# Fitting a minibinder to a response regulator

The target, a response regulator transcription factor from Pseudomonadota (possibly a single domain), poses a problem of mixed chemistry. Its site combines a strand offering backbone hydrogen bonds, hydrophobic side chains from strands and helices, and several aspartates. A binder must cover the greasy surface without stranding polar groups.

Target sequence: MRVLIVDDHRIVASGCRALFADDPEIDILEAPDAESGEREFSERHPDICVLDINLPTVSGFELARRLLARDASARIIMFSMNDDPVFAARAIEVGA

Starting minibinder: MKKIILIFVLLSGSNGFAIEIERETSSGGKSKLILKINYYTEEDLEKAYEETKKEIKKSKATNIAIDFSSKEEDLLPYKFAIELAKVIIEN

Predicted complex (target, then binder):
Amino acid sequence: MRVLIVDDHRIVASGCRALFADDPEIDILEAPDAESGEREFSERHPDICVLDINLPTVSGFELARRLLARDASARIIMFSMNDDPVFAARAIEVGA
Amino acid sequence: MKKIILIFVLLSGSNGFAIEIERETSSGGKSKLILKINYYTEEDLEKAYEETKKEIKKSKATNIAIDFSSKEEDLLPYKFAIELAKVIIEN
């Protein structure tokens, strides 16, 4: 399983690699922003994308919308740690 | 036409742990899960994982949005997300 992680915190990628180091079925790709995330998605063909909502410049919601526009079968997990009062509404709008 | 099925699951313990799960199903039968998780311990997230896994298998959801109510910066949310990724791929 190839997982693309899009998050601007460098410790996240190294921490995730360490957590799953003993699982040979997990291959972790990293991108620090939406632009790199789109490039990795198109070039590396990840099986699933894990997107932090709080990205520099372009939100994870907008990134998810762009990925689904490129490939309607894209598998996406988005998350936030900010207790956003409009989170559900924005998440519903993705893929509309 | 979109259909929204609200599934509310409250897993409460002495620490106030809670999970809410909303399922959105489009007219094409595709489902999206929207989670709100208030957790304090790794055990709370393990309970959230088991409930979410049931909903993924039931709905065949390929897209999940998660709002964590935690002020601690740690790797548990990413571990939770990657473990759910395994469930989505295996569906």

All structures and outcomes here are model predictions, untested by experiment.

The binder pairs its fourth strand with target I76 to S80 and lays its second helix over the neighboring hydrophobic surface. Each design mutates the running best. Mutated residues are always the binder's, and target residues are marked as such.

## I4V, K79M, I82Q, I88Y

In the helix, I82 rests on target C16 and F20, I88 meets target I48, R75 and I77, and K79 grazes target L19 and F20. I4, in the first strand, brushes target I92. How does the starting design take these four mutations?

Result: It ranks far lower, with no reliable binding position. Polar glutamine and bulky tyrosine may suit these largely hydrophobic patches poorly, but neither is tested alone.

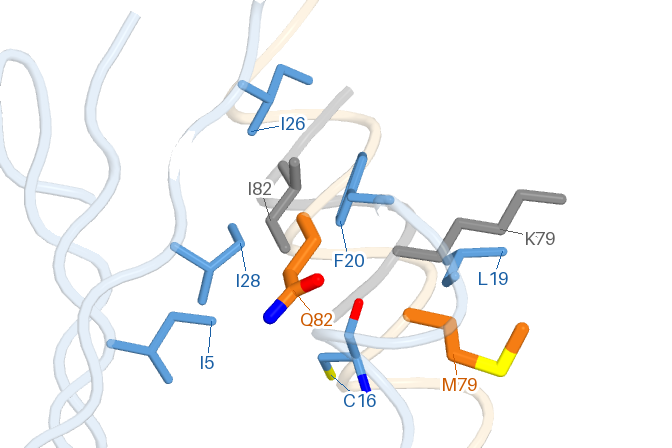
I82Q and K79M near target C16, L19 and F20, with old side chains gray, new ones orange and target residues blue. Only one of the repeated predictions is pictured each time, with dashes for its possible hydrogen bonds; the text counts only contacts that most of the models share.

## I4V, K30R, I82T, K86E

I4 skims target I92, K30 hydrogen-bonds to the backbone of target A72, and I82 covers target C16 and F20. K86 lies on target M1 and I26 and forms a salt bridge with target D23. What follows from changing them?

Result: The set is predicted to be harmful. R30 adds a backbone bond to target A74, but T82 loses target C16 and E86 puts negative charge beside target D23. Those drawbacks probably outweigh the gain.

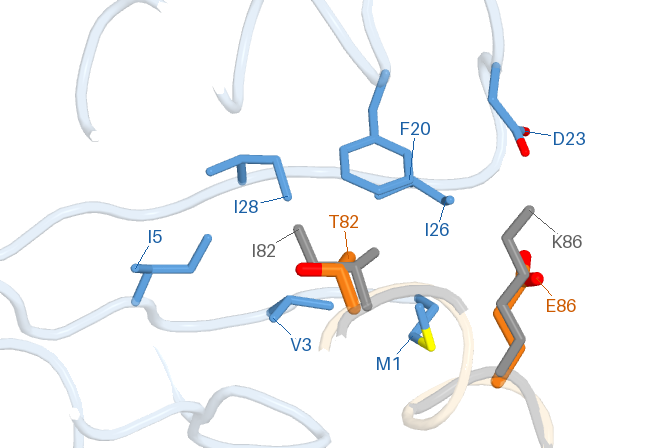
I82T and K86E near target M1, F20, D23 and I26.

## D67Q, A81M

D67, on the pairing strand, bonds to the backbone of target D83 and D84 and touches target F87, while sitting near D83's negative charge. The helix's A81 hardly reaches target V50, I77 and F79. How do an amide and a longer side chain compare?

Result: This design ranks higher and becomes the running best. Q67 bonds to the backbone of target N82 and D84, and binder M81 settles against target V50, I77 and F79. Filling that hydrophobic space and removing a repulsion could both contribute.

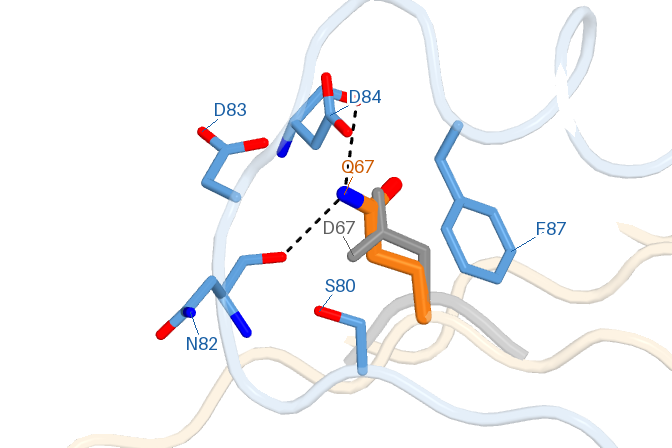
D67Q beside target N82, D83, D84 and F87.

## T62E, I66F

T62, in a loop, pairs its backbone with target I76. I66 pairs with target M78 and S80 and leans on target I77. What do glutamate and phenylalanine do here?

Result: They are predicted to be very harmful. The binder shifts, and neither residue holds a steady contact. The ring may disturb strand pairing, though the glutamate could also be responsible.

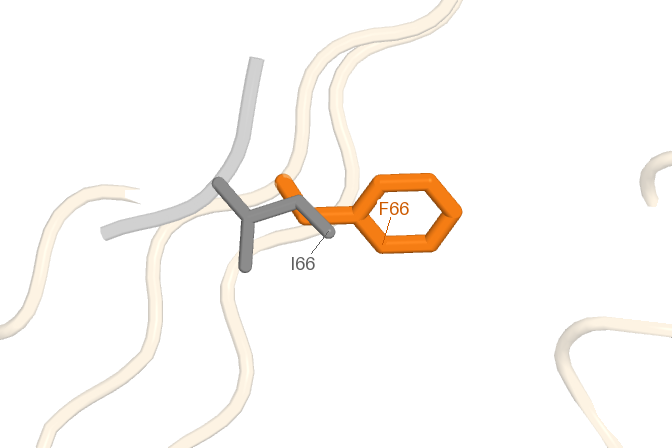
I66F with the old binder laid onto the new pose and no target residue close enough to draw.

## K32E, K36N

On the third strand, K32 hydrogen-bonds to the backbone of target I92 and V94, while K36 grazes target A88. What happens without these lysines?

Result: The design ranks lower. E32 merely brushes target G95, N36 brushes target F87, and binder I34 loses target A88 and I92. Glutamate cannot donate hydrogen bonds to carbonyls, but the loosened packing nearby may matter more.

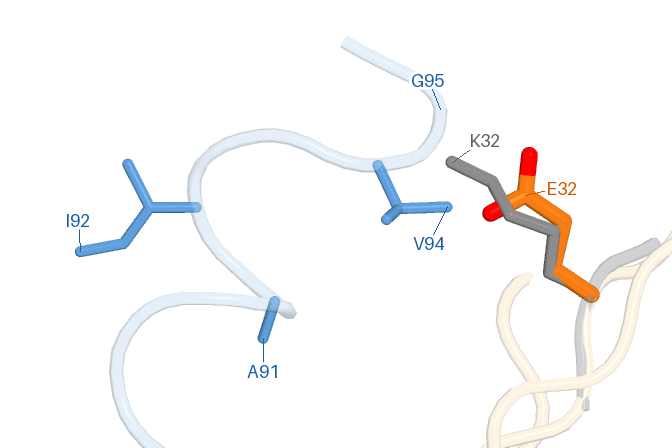
K32E near target A91, I92, V94 and G95.

## I64F, Y78L

I64 pairs its backbone with target I76 and M78. The helix's Y78 hydrogen-bonds to target D7 and sits among target V12, C16, F79 and M81. What comes of adding one ring and removing another?

Result: The design falls far below the running best. F64 still pairs, but L78 keeps only target V12 and C16, and backbone bonds disappear at binder T62 and I66. Leucine probably lacks the reach and hydroxyl this pocket suits; F64 may also strain the strand.

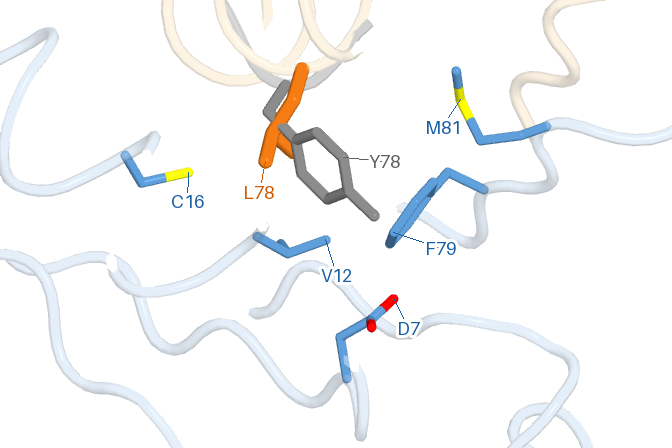
Y78L among target D7, V12, C16, F79 and M81.

## K30L, K32M, A65L, A85M

K30 now has no steady partner, and K32 bonds to the backbone of target I92 and V94. A65 fits against target M78 and F87, and A85 against target M1 and I48. How do four larger hydrophobic replacements for these lysines and alanines fare?

Result: The predicted harm is large, and no dependable pose emerges. The alanines may occupy tight spaces, although the cause cannot be singled out.

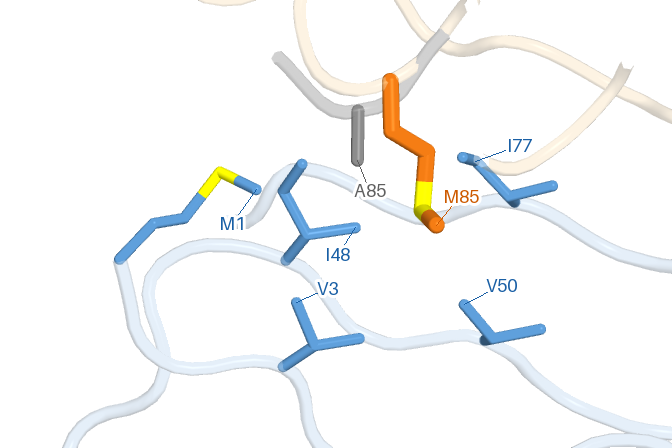
A85M near target M1, V3, I48, V50 and I77.

## I64F, I66F, Q67Y, Y78L

I64 and I66 pair with the target strand, Q67 bonds to the backbone of target N82 and D84, and Y78 occupies the pocket by target D7. What does a more aromatic strand do alongside leucine in the helix?

Result: This combination ranks much lower. F66 takes over position 64's pairing with target I76 and M78, Y67 moves to target F61 and M78, and L78 meets target C16 and V50. The rings appear to push the strand out of register.

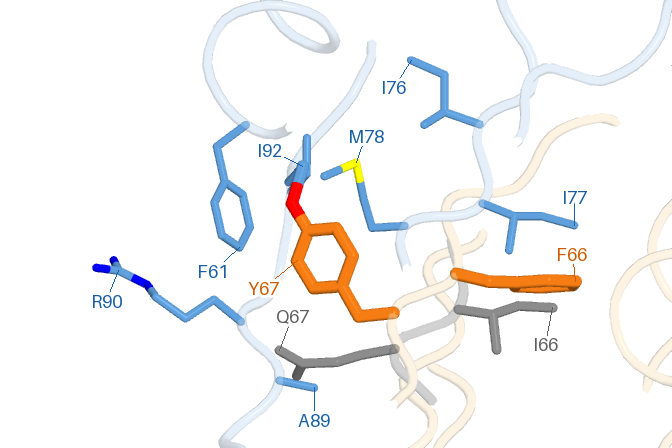
Q67Y and I66F near target F61, I76, I77 and M78, with the old binder laid onto the new pose.

## K3L, E24Y, N63I, I64V

K3 has no steady contact, and E24, on the second strand, touches target I92. N63 hydrogen-bonds to the backbone of target I76, while I64 pairs with target I76 and M78. What is the effect of these substitutions?

Result: They are predicted to be helpful, and all four enter the running best. I63 trades its predecessor's hydrogen bond for packing on target L68, V64 preserves the pairing, and Y24 stays on target I92. L3 remains without a partner. Better hydrophobic coverage is a plausible shared explanation.

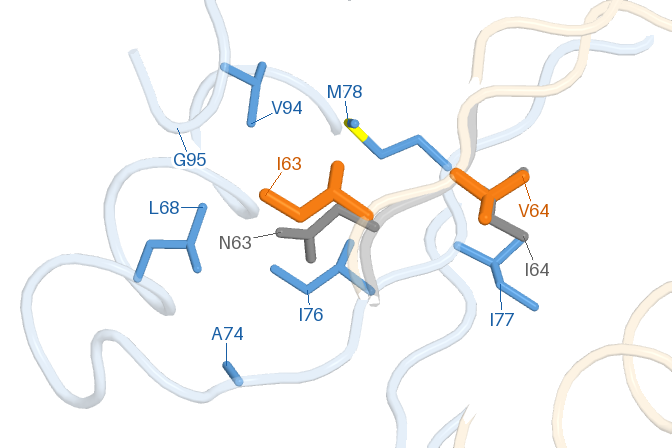
N63I and I64V near target L68, I76, I77 and M78.

## K32I, I66Y, F68L, I89D

K32 bonds to the backbone of target I92 and V94. On the pairing strand, I66 touches target I77, and F68 covers target F79 and M81. I89, in the helix, meets target M1, D47 and I48. How does this set compare?

Result: It ranks far lower. I32 touches target G95, Y66 exchanges target I77 for F79, and L68 loses target F79. D89 gains a salt bridge with target R75 but loses I48 and nears the negative D47. The bridge seemingly cannot repay these costs.

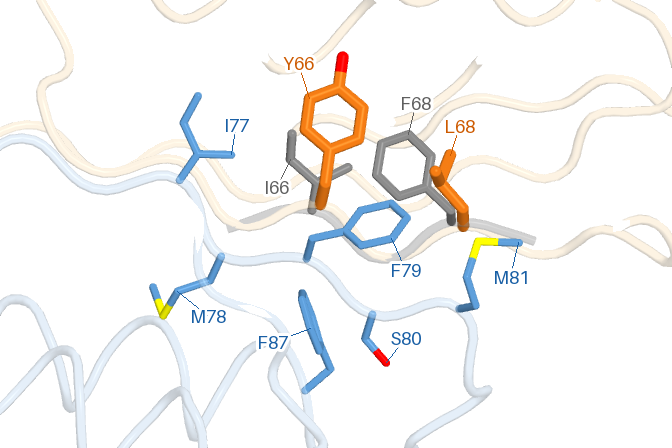
I66Y and F68L near target I77, F79, S80 and M81.

## F68V, P77M, A85W, I88E

F68 covers target F79 and M81, and P77 also touches target M81. A85 sits on target M1 and I48, and I88 on target I48, R75 and I77. What happens when their sizes and charge change?

Result: A large drop in rank follows. V68 keeps its partners and W85 adds target V3, but binder M77 has no steady contact. E88 swaps its packing for a salt bridge with target R75, probably a poor trade on this hydrophobic patch.

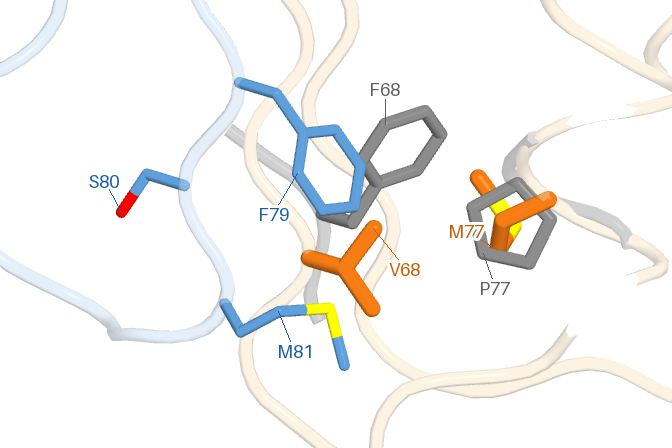
F68V and P77M near target F79, S80 and M81.

## Q67E, K79R

Q67 bonds to the backbone of target N82 and D84 and touches target F87, while K79 lies on target L19. Do glutamate and arginine make a difference?

Result: The pair is predicted to be harmless, and the running best stands. E67 keeps target D84 and F87 despite the like charge of target D83, and R79 moves to target F20. Charge at 67 therefore seems less important than the D67Q design suggested.

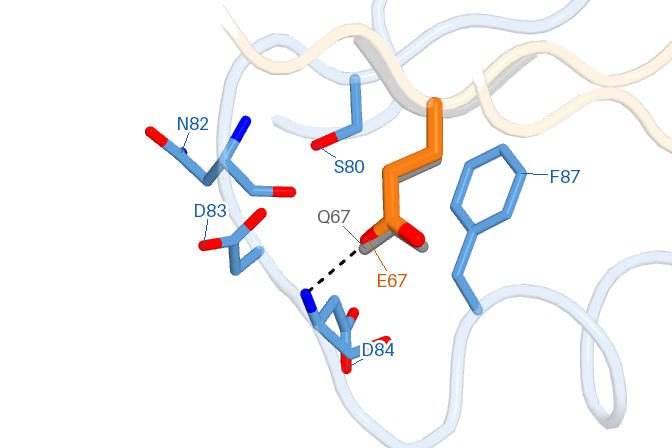
Q67E beside target N82, D83, D84 and F87.

## V64A, Q67R, Y78R, K86F

V64 pairs with the target strand, and Q67 bonds to the backbone of target N82 and D84. Y78 hydrogen-bonds to target D7, and K86 bridges to target D23. How do arginines near the target's aspartates fare in this company?

Result: The design ranks far lower and has no trustworthy pose. Losing the tyrosine's packing or the lysine's salt bridge could contribute, but there are no new contacts to judge by.

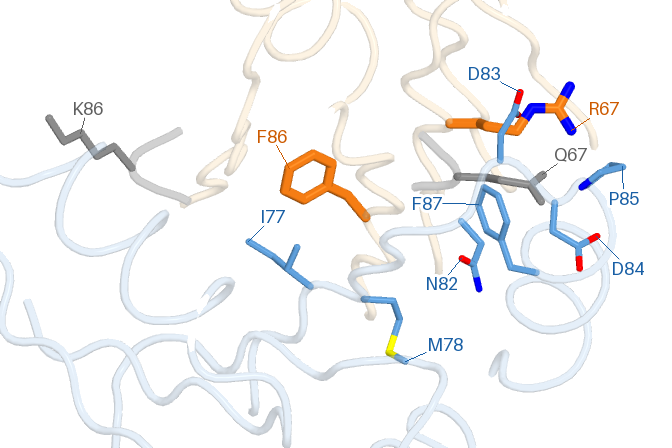
Q67R and K86F, with target I77, M78, N82, D83, D84 and F87.

## K2D, L75Y, A85V, I89Q

K2 grazes target A96. Along the helix, L75 touches target G15, A85 meets target M1 and I48, and I89 meets target M1, D47 and I48. What do these mutations change?

Result: They are predicted to be strongly harmful. D2 has no steady contact, Y75 only skims target L19, and Q89 retains just target M1. V85 keeps its partners, but binder K86 loses target M1. The helix probably sits less snugly.

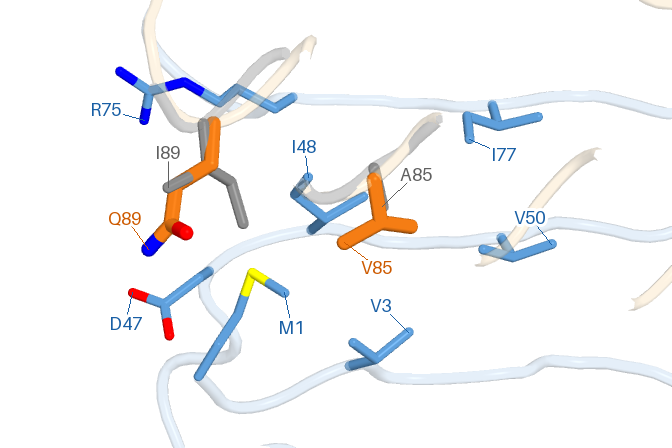
A85V and I89Q near target M1, D47, I48 and R75.

## K2S, K30W, A65K, I89V

K2 brushes target A96, and K30 brushes target A72 and S73. A65 fits against target M78 and F87, while I89 touches target M1, D47 and I48. Where does this design land?

Result: It ranks lower. S2 and W30 find no steady partners, and V89 keeps isoleucine's contacts. K65 turns to target I53 and F61, and binder Y24 loses target I92. A long, charged side chain at 65 is the likeliest difficulty.

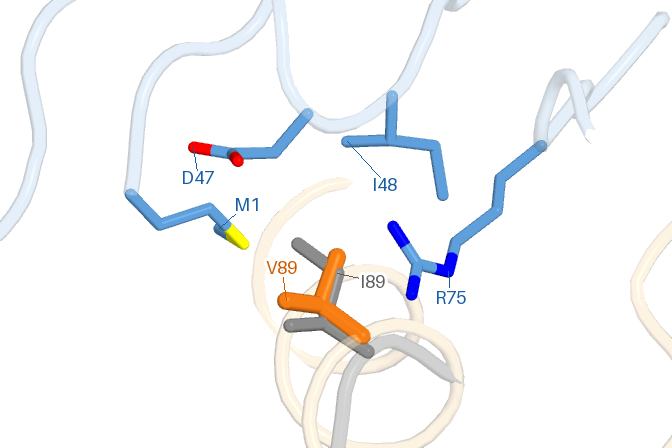
I89V near target M1, D47, I48 and R75.

## F68Q, K86Y

F68 covers target F79 and M81. K86 touches target M1 and I26 and bridges to target D23. How do glutamine and tyrosine serve instead?

Result: The design ranks much lower, with no credible pose. One mutation puts an amide on a hydrophobic surface and the other removes a charge pair; either might be responsible.

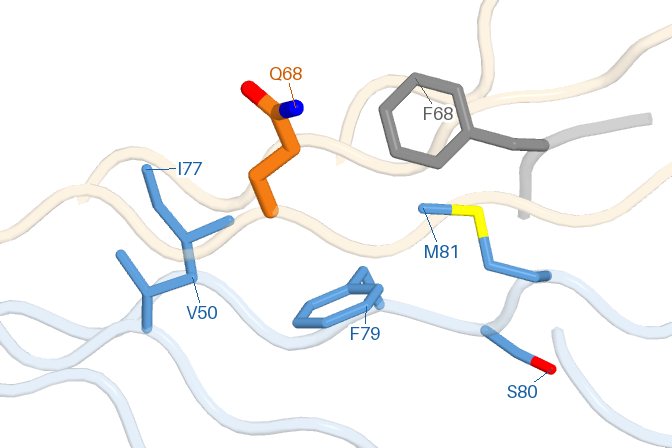
F68Q near target F79, S80 and M81, with the variant laid onto the earlier design's pose.

## T62Q, K86L

T62 pairs its backbone with target I76, and K86 combines packing on target M1 and I26 with its bridge to target D23. What follows from glutamine and leucine?

Result: The pair is predicted to be very harmful, leaving the binder's placement uncertain. Every design replacing K86 ranks lower, which suggests its charge matters, but both designs replacing T62 do too.

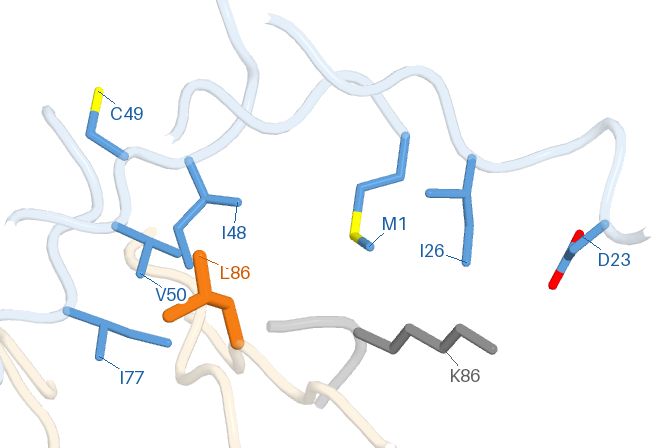
K86L near target M1, D23 and I26, with the variant laid onto the earlier design's pose.

## Q67Y, M81A

Q67 bonds to the backbone of target N82 and D84, and binder M81 lies against target V50, I77 and F79. What do tyrosine and the original alanine bring?

Result: The rank drops. Y67 touches target N82, D83 and F87 without those hydrogen bonds, and A81 reaches only target F79. This fits a role for methionine in filling space, though the tyrosine may share the blame.

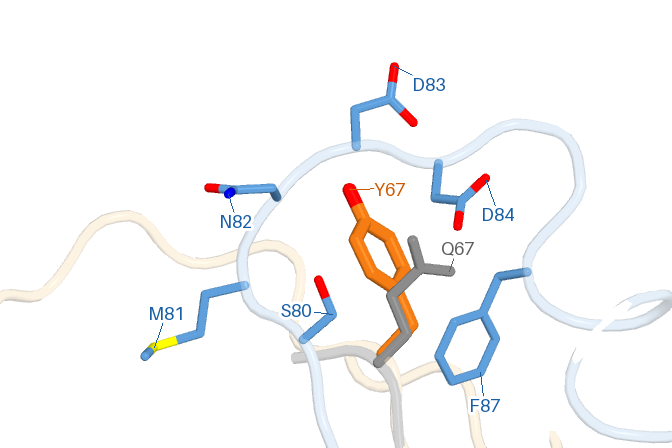
Q67Y beside target N82, D83, D84 and F87.

## K32I, E83D

K32 bonds to the backbone of target I92 and V94, while the helix's E83 grazes target F20. How do isoleucine and a shorter acid compare?

Result: The design ranks about level, so the running best stays. I32 skims target A91, I92 and G95, and binder D83 still grazes target F20. The lysine's hydrogen bonds appear dispensable, so K32I probably does not explain the earlier drop in its company with I66Y, F68L and I89D.

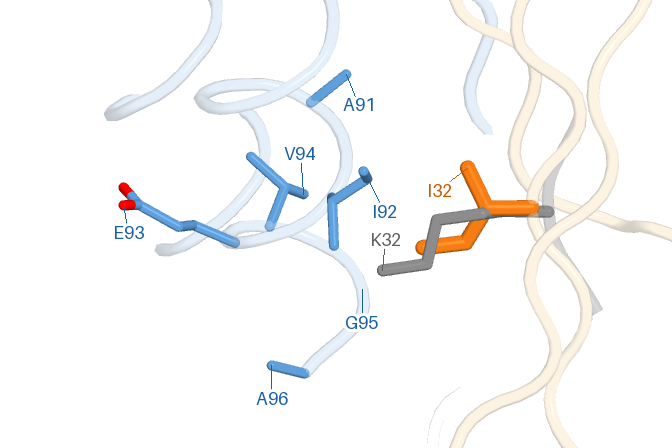
K32I near target A91, I92, V94 and G95.

## The overall best

The best design carries K3L, E24Y, N63I, I64V, D67Q and A81M. It ranks far higher than the start, with a confidently predicted interface.

Final sequence: MKLIILIFVLLSGSNGFAIEIERYTSSGGKSKLILKINYYTEEDLEKAYEETKKEIKKSKATIVAIQFSSKEEDLLPYKFMIELAKVIIEN

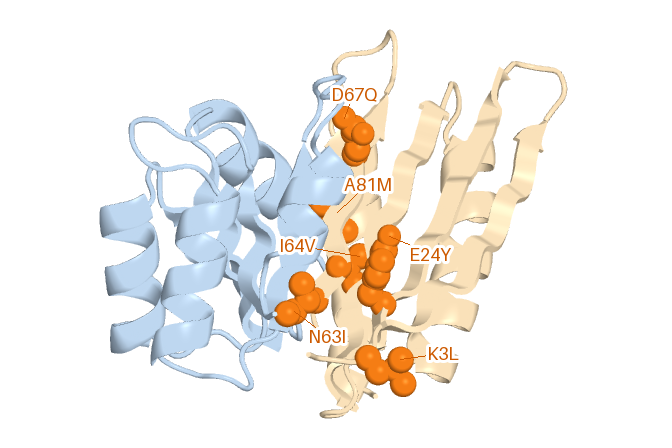
The final complex, with the target pale blue, the binder pale orange and side chains that differ from the start as orange spheres.

## What this target wants

The predictions favor a binder strand, positions 62 to 68, paired with target I76 to S80. They favor threonine at 62, branched aliphatic residues at 63, 64 and 66, alanine at 65, glutamine or glutamate at 67, and phenylalanine at 68. Y24 and I34 cover the target helix around I92.

On the binder's helix, they favor tyrosine at 78 reaching target D7, methionine at 81 against target V50, I77 and F79, isoleucine at 82, 88 and 89, alanine at 85, and lysine at 86 beside target D23.

They disfavor rings at 64 and 66, larger residues at 65 and 85, and polar replacements for the helix's isoleucines, even when a salt bridge forms. Since every design changes several residues, these preferences are inferences from combinations.